Antibody Fv variants against a bacterial HTH arsR-type domain-containing protein

Target, an HTH arsR-type domain-containing protein from bacteria: MSQTTVKLMQECAPVFNLLQDHRRLEILNILFDHPDLSVSELAASLELSRPAVSHHLKLMLDHQLVRVEQRGKERYYTVNLSPSLELLRRLVASLEKDIS

Starting Fv, with its heavy chain (HC) and light chain (LC) each numbered sequentially: VH: QVQLVQSGAEVKKPGASVKVSCKASGYTDTDDGIEWVRQAPRQGLEWMGEIILYARLTRLNQKFKDRVTMTRDTSTSTVYMELSSLRSEDTAVYYCARGYERIPGDYWGQGTLVTVSS VL: DIVMTQTPLSLSVTPGQPASISCRSSQSVEDSNGYTYLYWYLHKPGQPPQLLIYEASNRFSGVPDRFSGSGSGTDFTLKISRVEAEDVGVYYCMQALRIPFTFGGGTKVEIK

Computed backbone of the complex, before any changes:
Amino acid sequence: MSQTTVKLMQECAPVFNLLQDHRRLEILNILFDHPDLSVSELAASLELSRPAVSHHLKLMLDHQLVRVEQRGKERYYTVNLSPSLELLRRLVASLEKDIS
Amino acid sequence: QVQLVQSGAEVKKPGASVKVSCKASGYTDTDDGIEWVRQAPRQGLEWMGEIILYARLTRLNQKFKDRVTMTRDTSTSTVYMELSSLRSEDTAVYYCARGYERIPGDYWGQGTLVTVSS
Amino acid sequence: DIVMTQTPLSLSVTPGQPASISCRSSQSVEDSNGYTYLYWYLHKPGQPPQLLIYEASNRFSGVPDRFSGSGSGTDFTLKISRVEAEDVGVYYCMQALRIPFTFGGGTKVEIK
């Protein structure tokens, strides 16, 4: 396995770790259906406290799974999977090179 | 300094309604919510619900869902909790508390005694 | 609903001696985001409840360091290293992970 593939696997690992969580997948699924939701709206849908939802969103934001926009006093989140998808495409391409 | 000041004690008959006010003074971040908690005589604390201010959302303990309404008057920085169809079991001290960031109930109002008697 | 069970129901403590209060939840109040949504309050006679400990182990601003919280998952403890006269009251744990938020039954602490 090439050094490029190892590096790409290391870059993908945090994304896979975040996406394996049931709660974060549920947040992502809601945001696919209702793009542009606040912390309060997400918390209401999940029957979780606002702090708990906000912390999940912070983790997802730090790894570019969502993006955020401040509107007045509340933050609105949307899906942002293009960076992760590009990373996955590069990993797949590198693995294909390695096995050929 | 944050202060939460509640309306005064009330005596009600069964079947009536009561509306308790909670006025915030000092700086409060309106991004957070106001929690409502009650304590019946010789009982523990019981969470009734919260109003999430800028989102204008309420989340209620299902025990009270059909009897509790929470509202806000932004011009006076006041939140209201109204409990309808009162029963003697609703005799309690009712507290409002601020939920701030990751801390539910960091500052509490002084409490409002509601007595329900026939 | 998450049921919160506190033990003991009451404590009578000699001033200057330690006290320990247990809180157990019917399901985990620790979330996969790495945070624990367990809180401790003190309800002194004639006063509203006051926050002591947030997120299981963090002392709230102005709370003396003789108070400490510990635990994880479903099993939590509040400790007072040296009980003082001002510590008298009823102590409550509360979970704030899932609605409805729920309190333990309380532990009354009094001085011998």

All structures and binding changes came from a computational prediction of each variant's interface, and none was measured.

Relative to the starting design, HC P104V weakened the predicted association with the target. The CDR-H3 proline had made no lasting target contact, and the variant could not be placed reliably, so contacts did not explain the loss. Proline may have helped shape the loop. The start remained the working design.

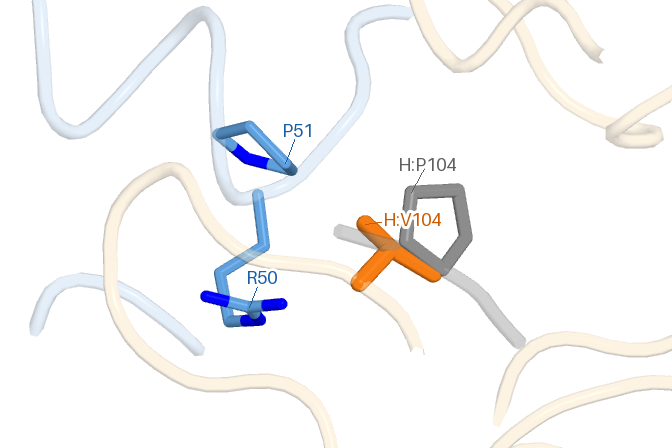
HC P104V near target R50 and P51, with the old side chain in gray, the new one in orange and target residues in blue. These views use one predicted model apiece and draw its polar contacts as dashes; a bond that most other predictions lack is treated as absent in the text.

The modelled interface after LC Y37V was far less stable. This CDR-L1 tyrosine had rested against target P51 and A52, and with valine no dependable binding arrangement emerged. A short, branched side chain probably could not cover the same surface, and tyrosine stayed.

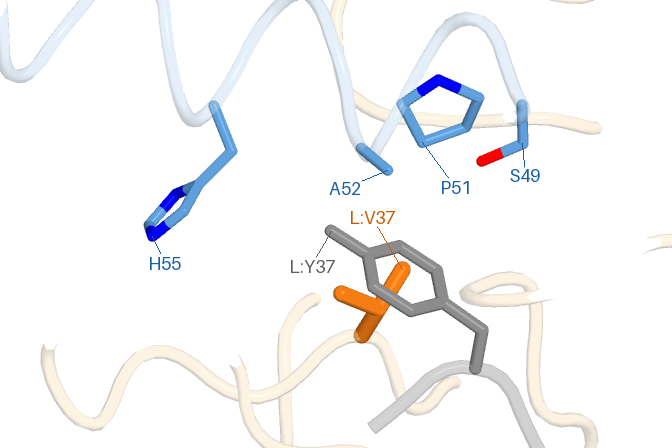
LC Y37V beside target S49, P51, A52 and H55.

LC N33M + LC I99G rendered the Fv a far less potent binder in the prediction. LC N33 had hydrogen-bonded to the backbone of target A52 and lain against target H55 and H56, while LC I99 had only grazed target E47. The variant's placement was uncertain. Either the missing amide or a looser CDR-L3 could have been responsible, and both swaps were dropped.

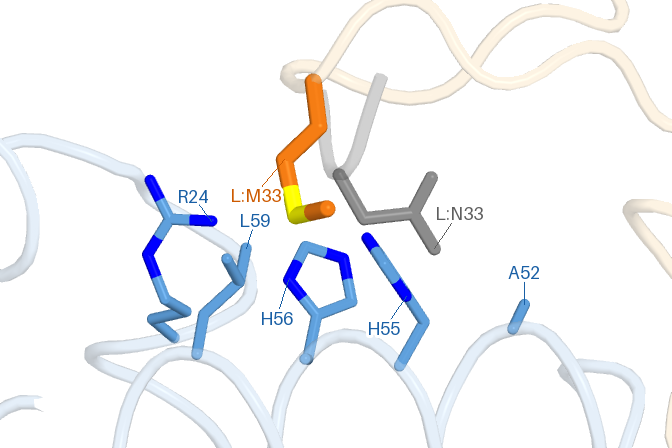
LC N33M, with the variant overlaid on the earlier design's pose, near target A52, H55 and H56.

With HC A55N + HC R59K swapped in, the Fv ended up a stronger predicted binder. In CDR-H2, alanine had only brushed target S40 and E74, whereas asparagine hydrogen-bonded to S40. Arginine had bonded to the target backbone at A43 and L48, and lysine did so at A43 and L46, staying against A44. HC Y54 also gained a hydrogen bond to target S38. Neither swap could be credited alone, and both entered the working design.

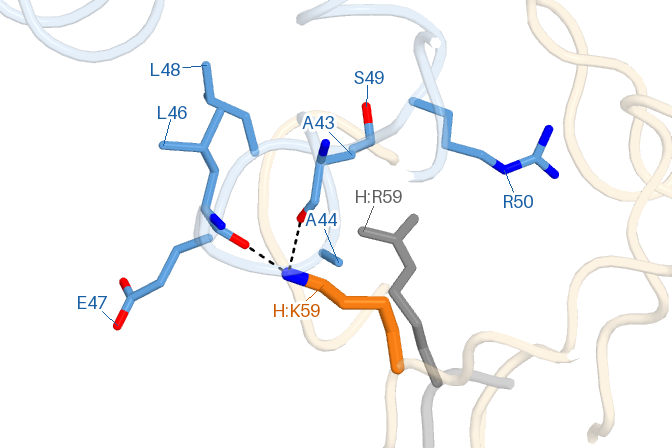
HC R59K beside target A43, A44, L46 and L48.

Upon HC Y100D, the complex was predicted to form more readily. The CDR-H3 tyrosine had made only glancing contact with target R50, and aspartate made equally little with target R50 and P51, leaving the gain unexplained by contacts. Shedding a bulky ring or placing an acid near arginine might have helped. The swap was kept.

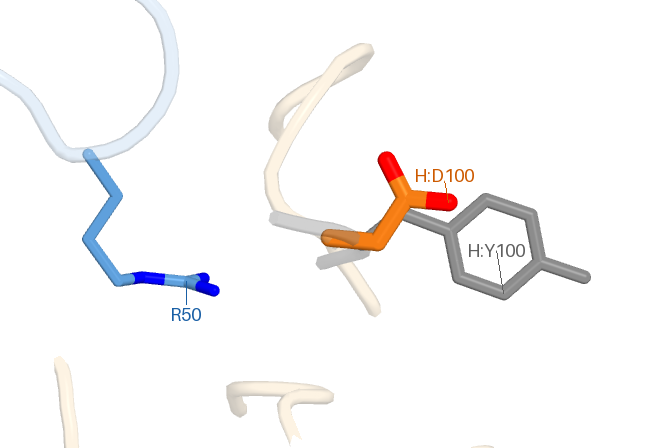
HC Y100D near target R50.

Relative to the working design, LC R98Y strengthened the computed association. The CDR-L3 arginine had sat close to target R23, another positive charge, whereas tyrosine settled against target E47 and L48. The swap plausibly both relieved repulsion and added packing, and it was carried forward.

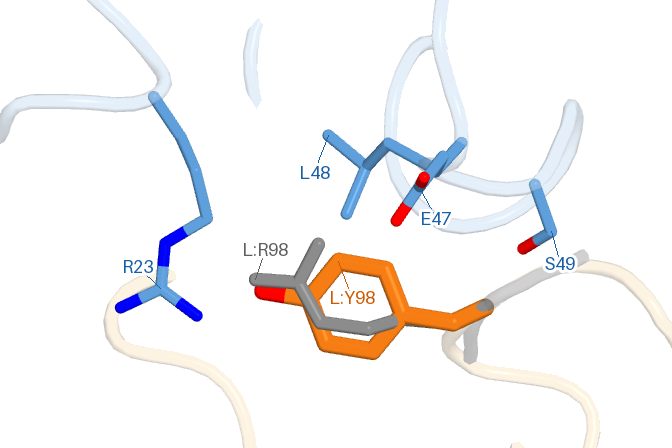
LC R98Y with target R23, E47, L48 and S49.

The modelled interface after LC Y35I was about as stable as before. Isoleucine lay against target H55 as tyrosine had. The backbones of HC G99 and LC N33 gained hydrogen bonds to target R50 and H55, respectively, while LC Y37 lost its packing against that histidine. A ring seemed unnecessary at LC 35, but the swap was not adopted.

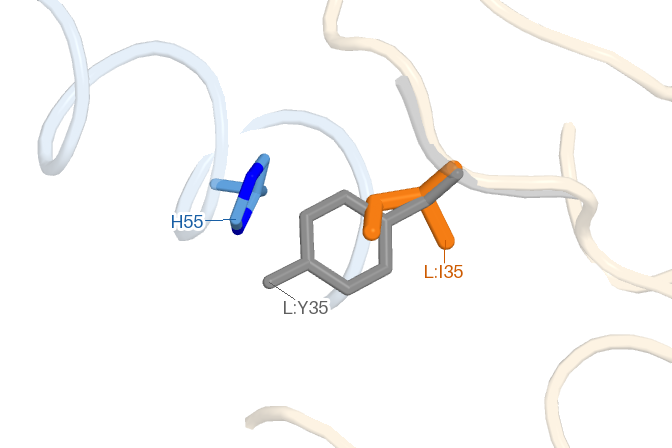
LC Y35I beside target H55.

HC N55I rendered the Fv less potent in predicted binding. Asparagine's hydrogen bond to target S40 disappeared, and isoleucine merely skimmed target S38, S40 and E41. This polar patch appeared to prefer a hydrogen-bonding partner to a hydrocarbon, so asparagine stayed.

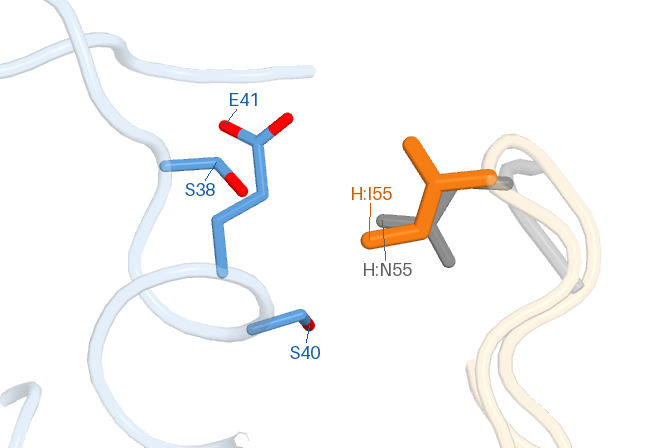
HC N55I near target S38, S40 and E41.

With LC Y37F swapped in, the Fv was expected to bind much like the working design. Phenylalanine kept the packing against target P51, A52 and H55 but lacked tyrosine's hydrogen bond to H55. Elsewhere, HC P104 met target P51, LC D31 bonded to target H55 and LC S32 to target R24, while HC E101 lost packing against target S54. Together with the valine result, this suggested that the ring mattered more than its hydroxyl. The working design was unchanged.

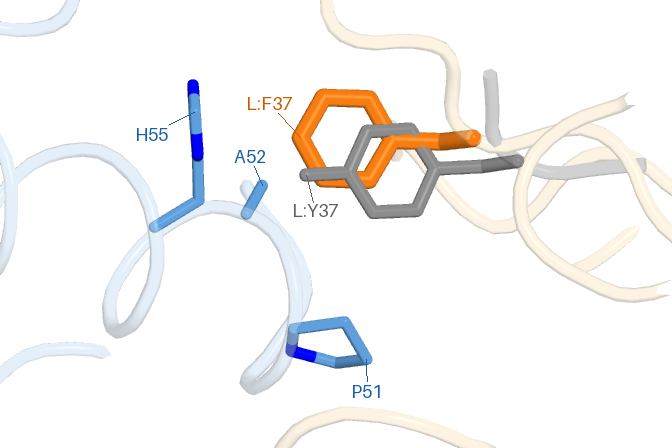
LC Y37F beside target P51, A52 and H55.

Upon HC D100S + LC Y35I, the complex was predicted to form about as readily. Serine grazed target R50 and P51 as aspartate had, isoleucine stayed against target H55, and the HC G99 backbone again bonded to target R50. Since LC Y35I alone had been neutral, HC 100 probably needed no negative charge, and its earlier gain more likely came from removing tyrosine. Neither swap was kept.

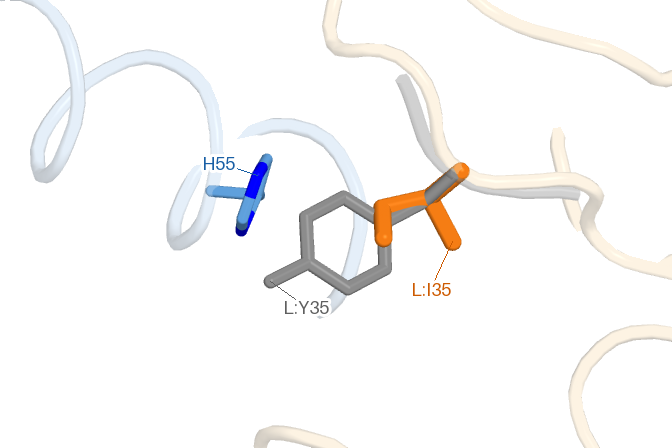
LC Y35I in the two-swap variant, beside target H55.

Relative to the working design, LC D31W greatly weakened the predicted association. Aspartate had formed a salt bridge with target R23 and a hydrogen bond with target H56. Tryptophan still lay against both and bonded to target D21, but lost those two polar links. Bulk apparently could not replace a small acid at this basic spot, and aspartate was retained.

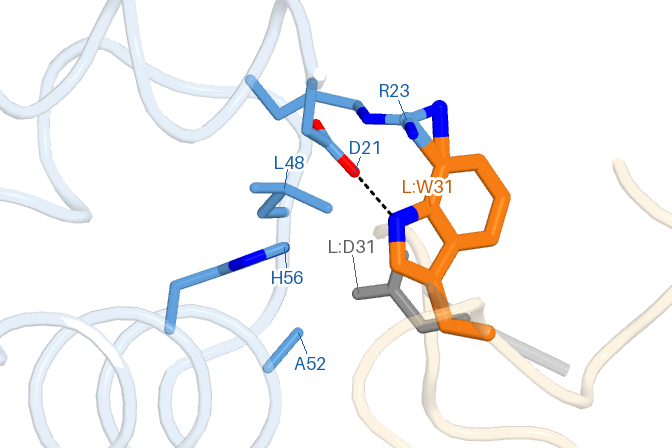
LC D31W among target D21, R23 and H56.

The modelled interface after HC D31H + LC Y37I was far less stable. Histidine removed a negative charge near target E74 but lost the backbone hydrogen bond to target R50 and only brushed target K73. Isoleucine kept target P51 and A52 but no longer reached H55. Packing of HC E101 against target S54 and of LC I99 against target E47 also vanished, although HC P104 met target P51 and LC D31 bonded to target H55. The result fitted a need for a ring at LC 37, but the HC swap could have contributed. Both were discarded.

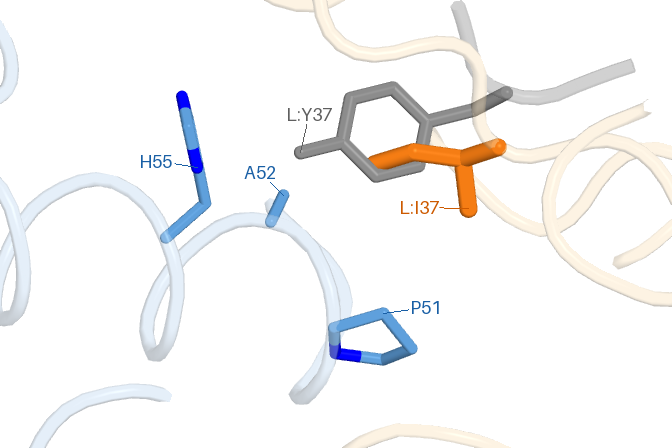
LC Y37I beside target P51, A52 and H55.

HC T30R left predicted binding potency about where it was. Threonine had lightly touched target K73 and E74, and arginine found no consistent partner, suggesting a tolerant position at the rim. The working design kept threonine.

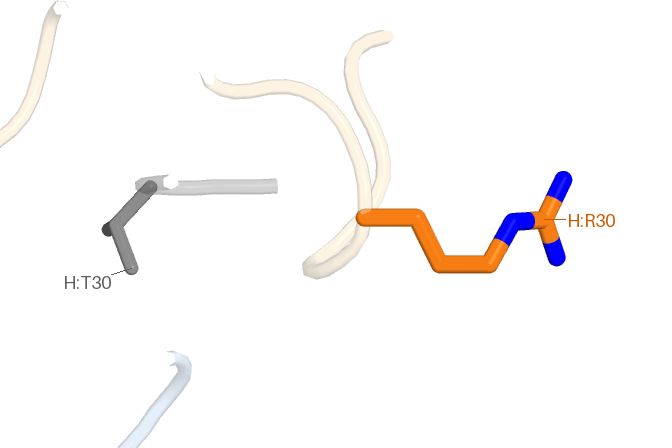
HC T30R, with the old binder overlaid on the new pose and no target residue near enough to draw.

With HC G33W swapped in, the Fv ended up a weaker predicted binder. Glycine had scarcely met target R50, while tryptophan pressed against target S40 and R50. R50 gained a hydrogen bond from the HC D100 backbone but lost one from the HC D31 backbone, along with its packing against HC I52. LC D31 gained a bond to target H55, and HC D31 no longer sat near target E74. The large ring probably disturbed the arrangement around R50, and glycine stayed.

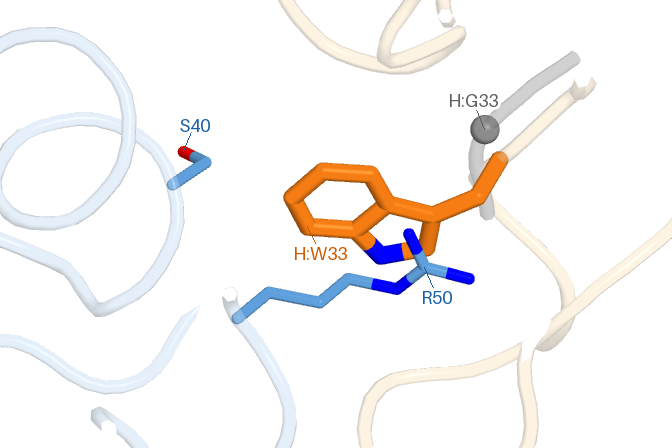
HC G33W beside target S40 and R50.

Upon HC Y54H, the complex was computed to form about as readily. Both rings lay against target E74, and histidine traded tyrosine's hydrogen bond to target S38 for one to E74. The exchange seemed roughly even and was not carried forward.

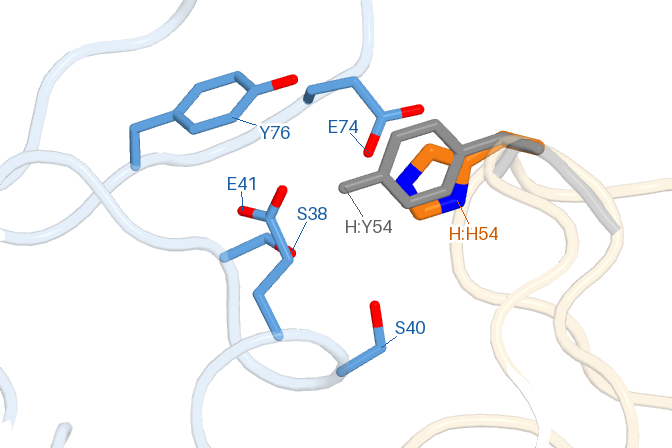
HC Y54H near target S38, S40 and E74.

Relative to the working design, LC L97G greatly weakened the predicted association. Its backbone hydrogen bonds to target S49 survived, so its own contacts did not explain the drop. Elsewhere, HC K59 lost packing against target A43 and its bond to target L48, and HC E101 lost packing against target S54. New contacts joined HC P104, LC D31 and LC I99 to target P51, H55 and S49, respectively. Glycine may have loosened CDR-L3 and shifted the wider fit. Leucine was retained.

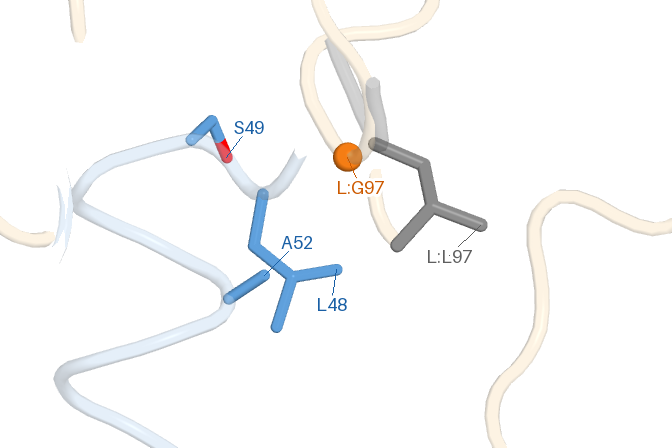
LC L97G near target L48, S49 and A52.

The best design overall carried HC A55N + HC R59K + HC Y100D + LC R98Y. It had a confidently modelled interface and was predicted to bind far better than the start.

Final sequence: VH: QVQLVQSGAEVKKPGASVKVSCKASGYTDTDDGIEWVRQAPRQGLEWMGEIILYNRLTKLNQKFKDRVTMTRDTSTSTVYMELSSLRSEDTAVYYCARGDERIPGDYWGQGTLVTVSS VL: DIVMTQTPLSLSVTPGQPASISCRSSQSVEDSNGYTYLYWYLHKPGQPPQLLIYEASNRFSGVPDRFSGSGSGTDFTLKISRVEAEDVGVYYCMQALYIPFTFGGGTKVEIK

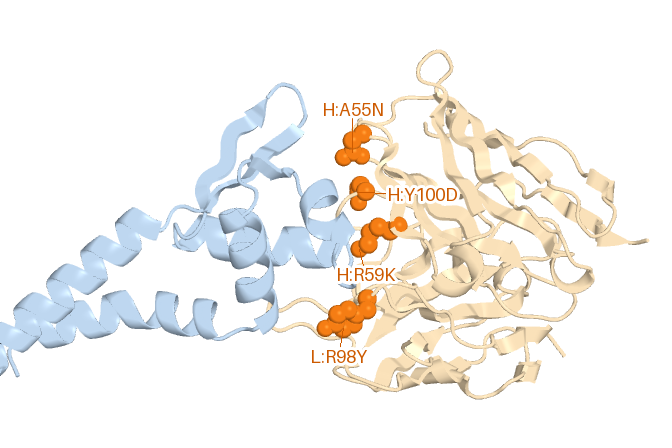
The whole final complex, with the target in pale blue, the binder in pale orange and side chains that differ from the start as orange spheres.

On the light chain, the predictions favored a small acid at LC 31 facing target R23 and H56, an aromatic ring at LC 37 across target P51, A52 and H55, and tyrosine at LC 98 against target E47 and L48. They also favored leucine over glycine at LC 97, whose backbone bonded to target S49. LC N33 and LC I99 seemed worth preserving, though they were only changed together.

On the heavy chain, they favored a hydrogen-bonding side chain at HC 55 for target S40, accompanied by lysine at HC 59 along the target backbone, as well as a small polar residue at HC 100 and proline at HC 104. Salt bridges from HC E50 to target R50 and from HC E101 to target R75 appeared in the final model, but those positions were never varied. HC 30, HC 54 and LC 35 tolerated the swaps tried. The predictions argued against positive charge near target R23, tryptophan at LC 31 or HC 33, and branched aliphatic side chains at LC 37 or HC 55.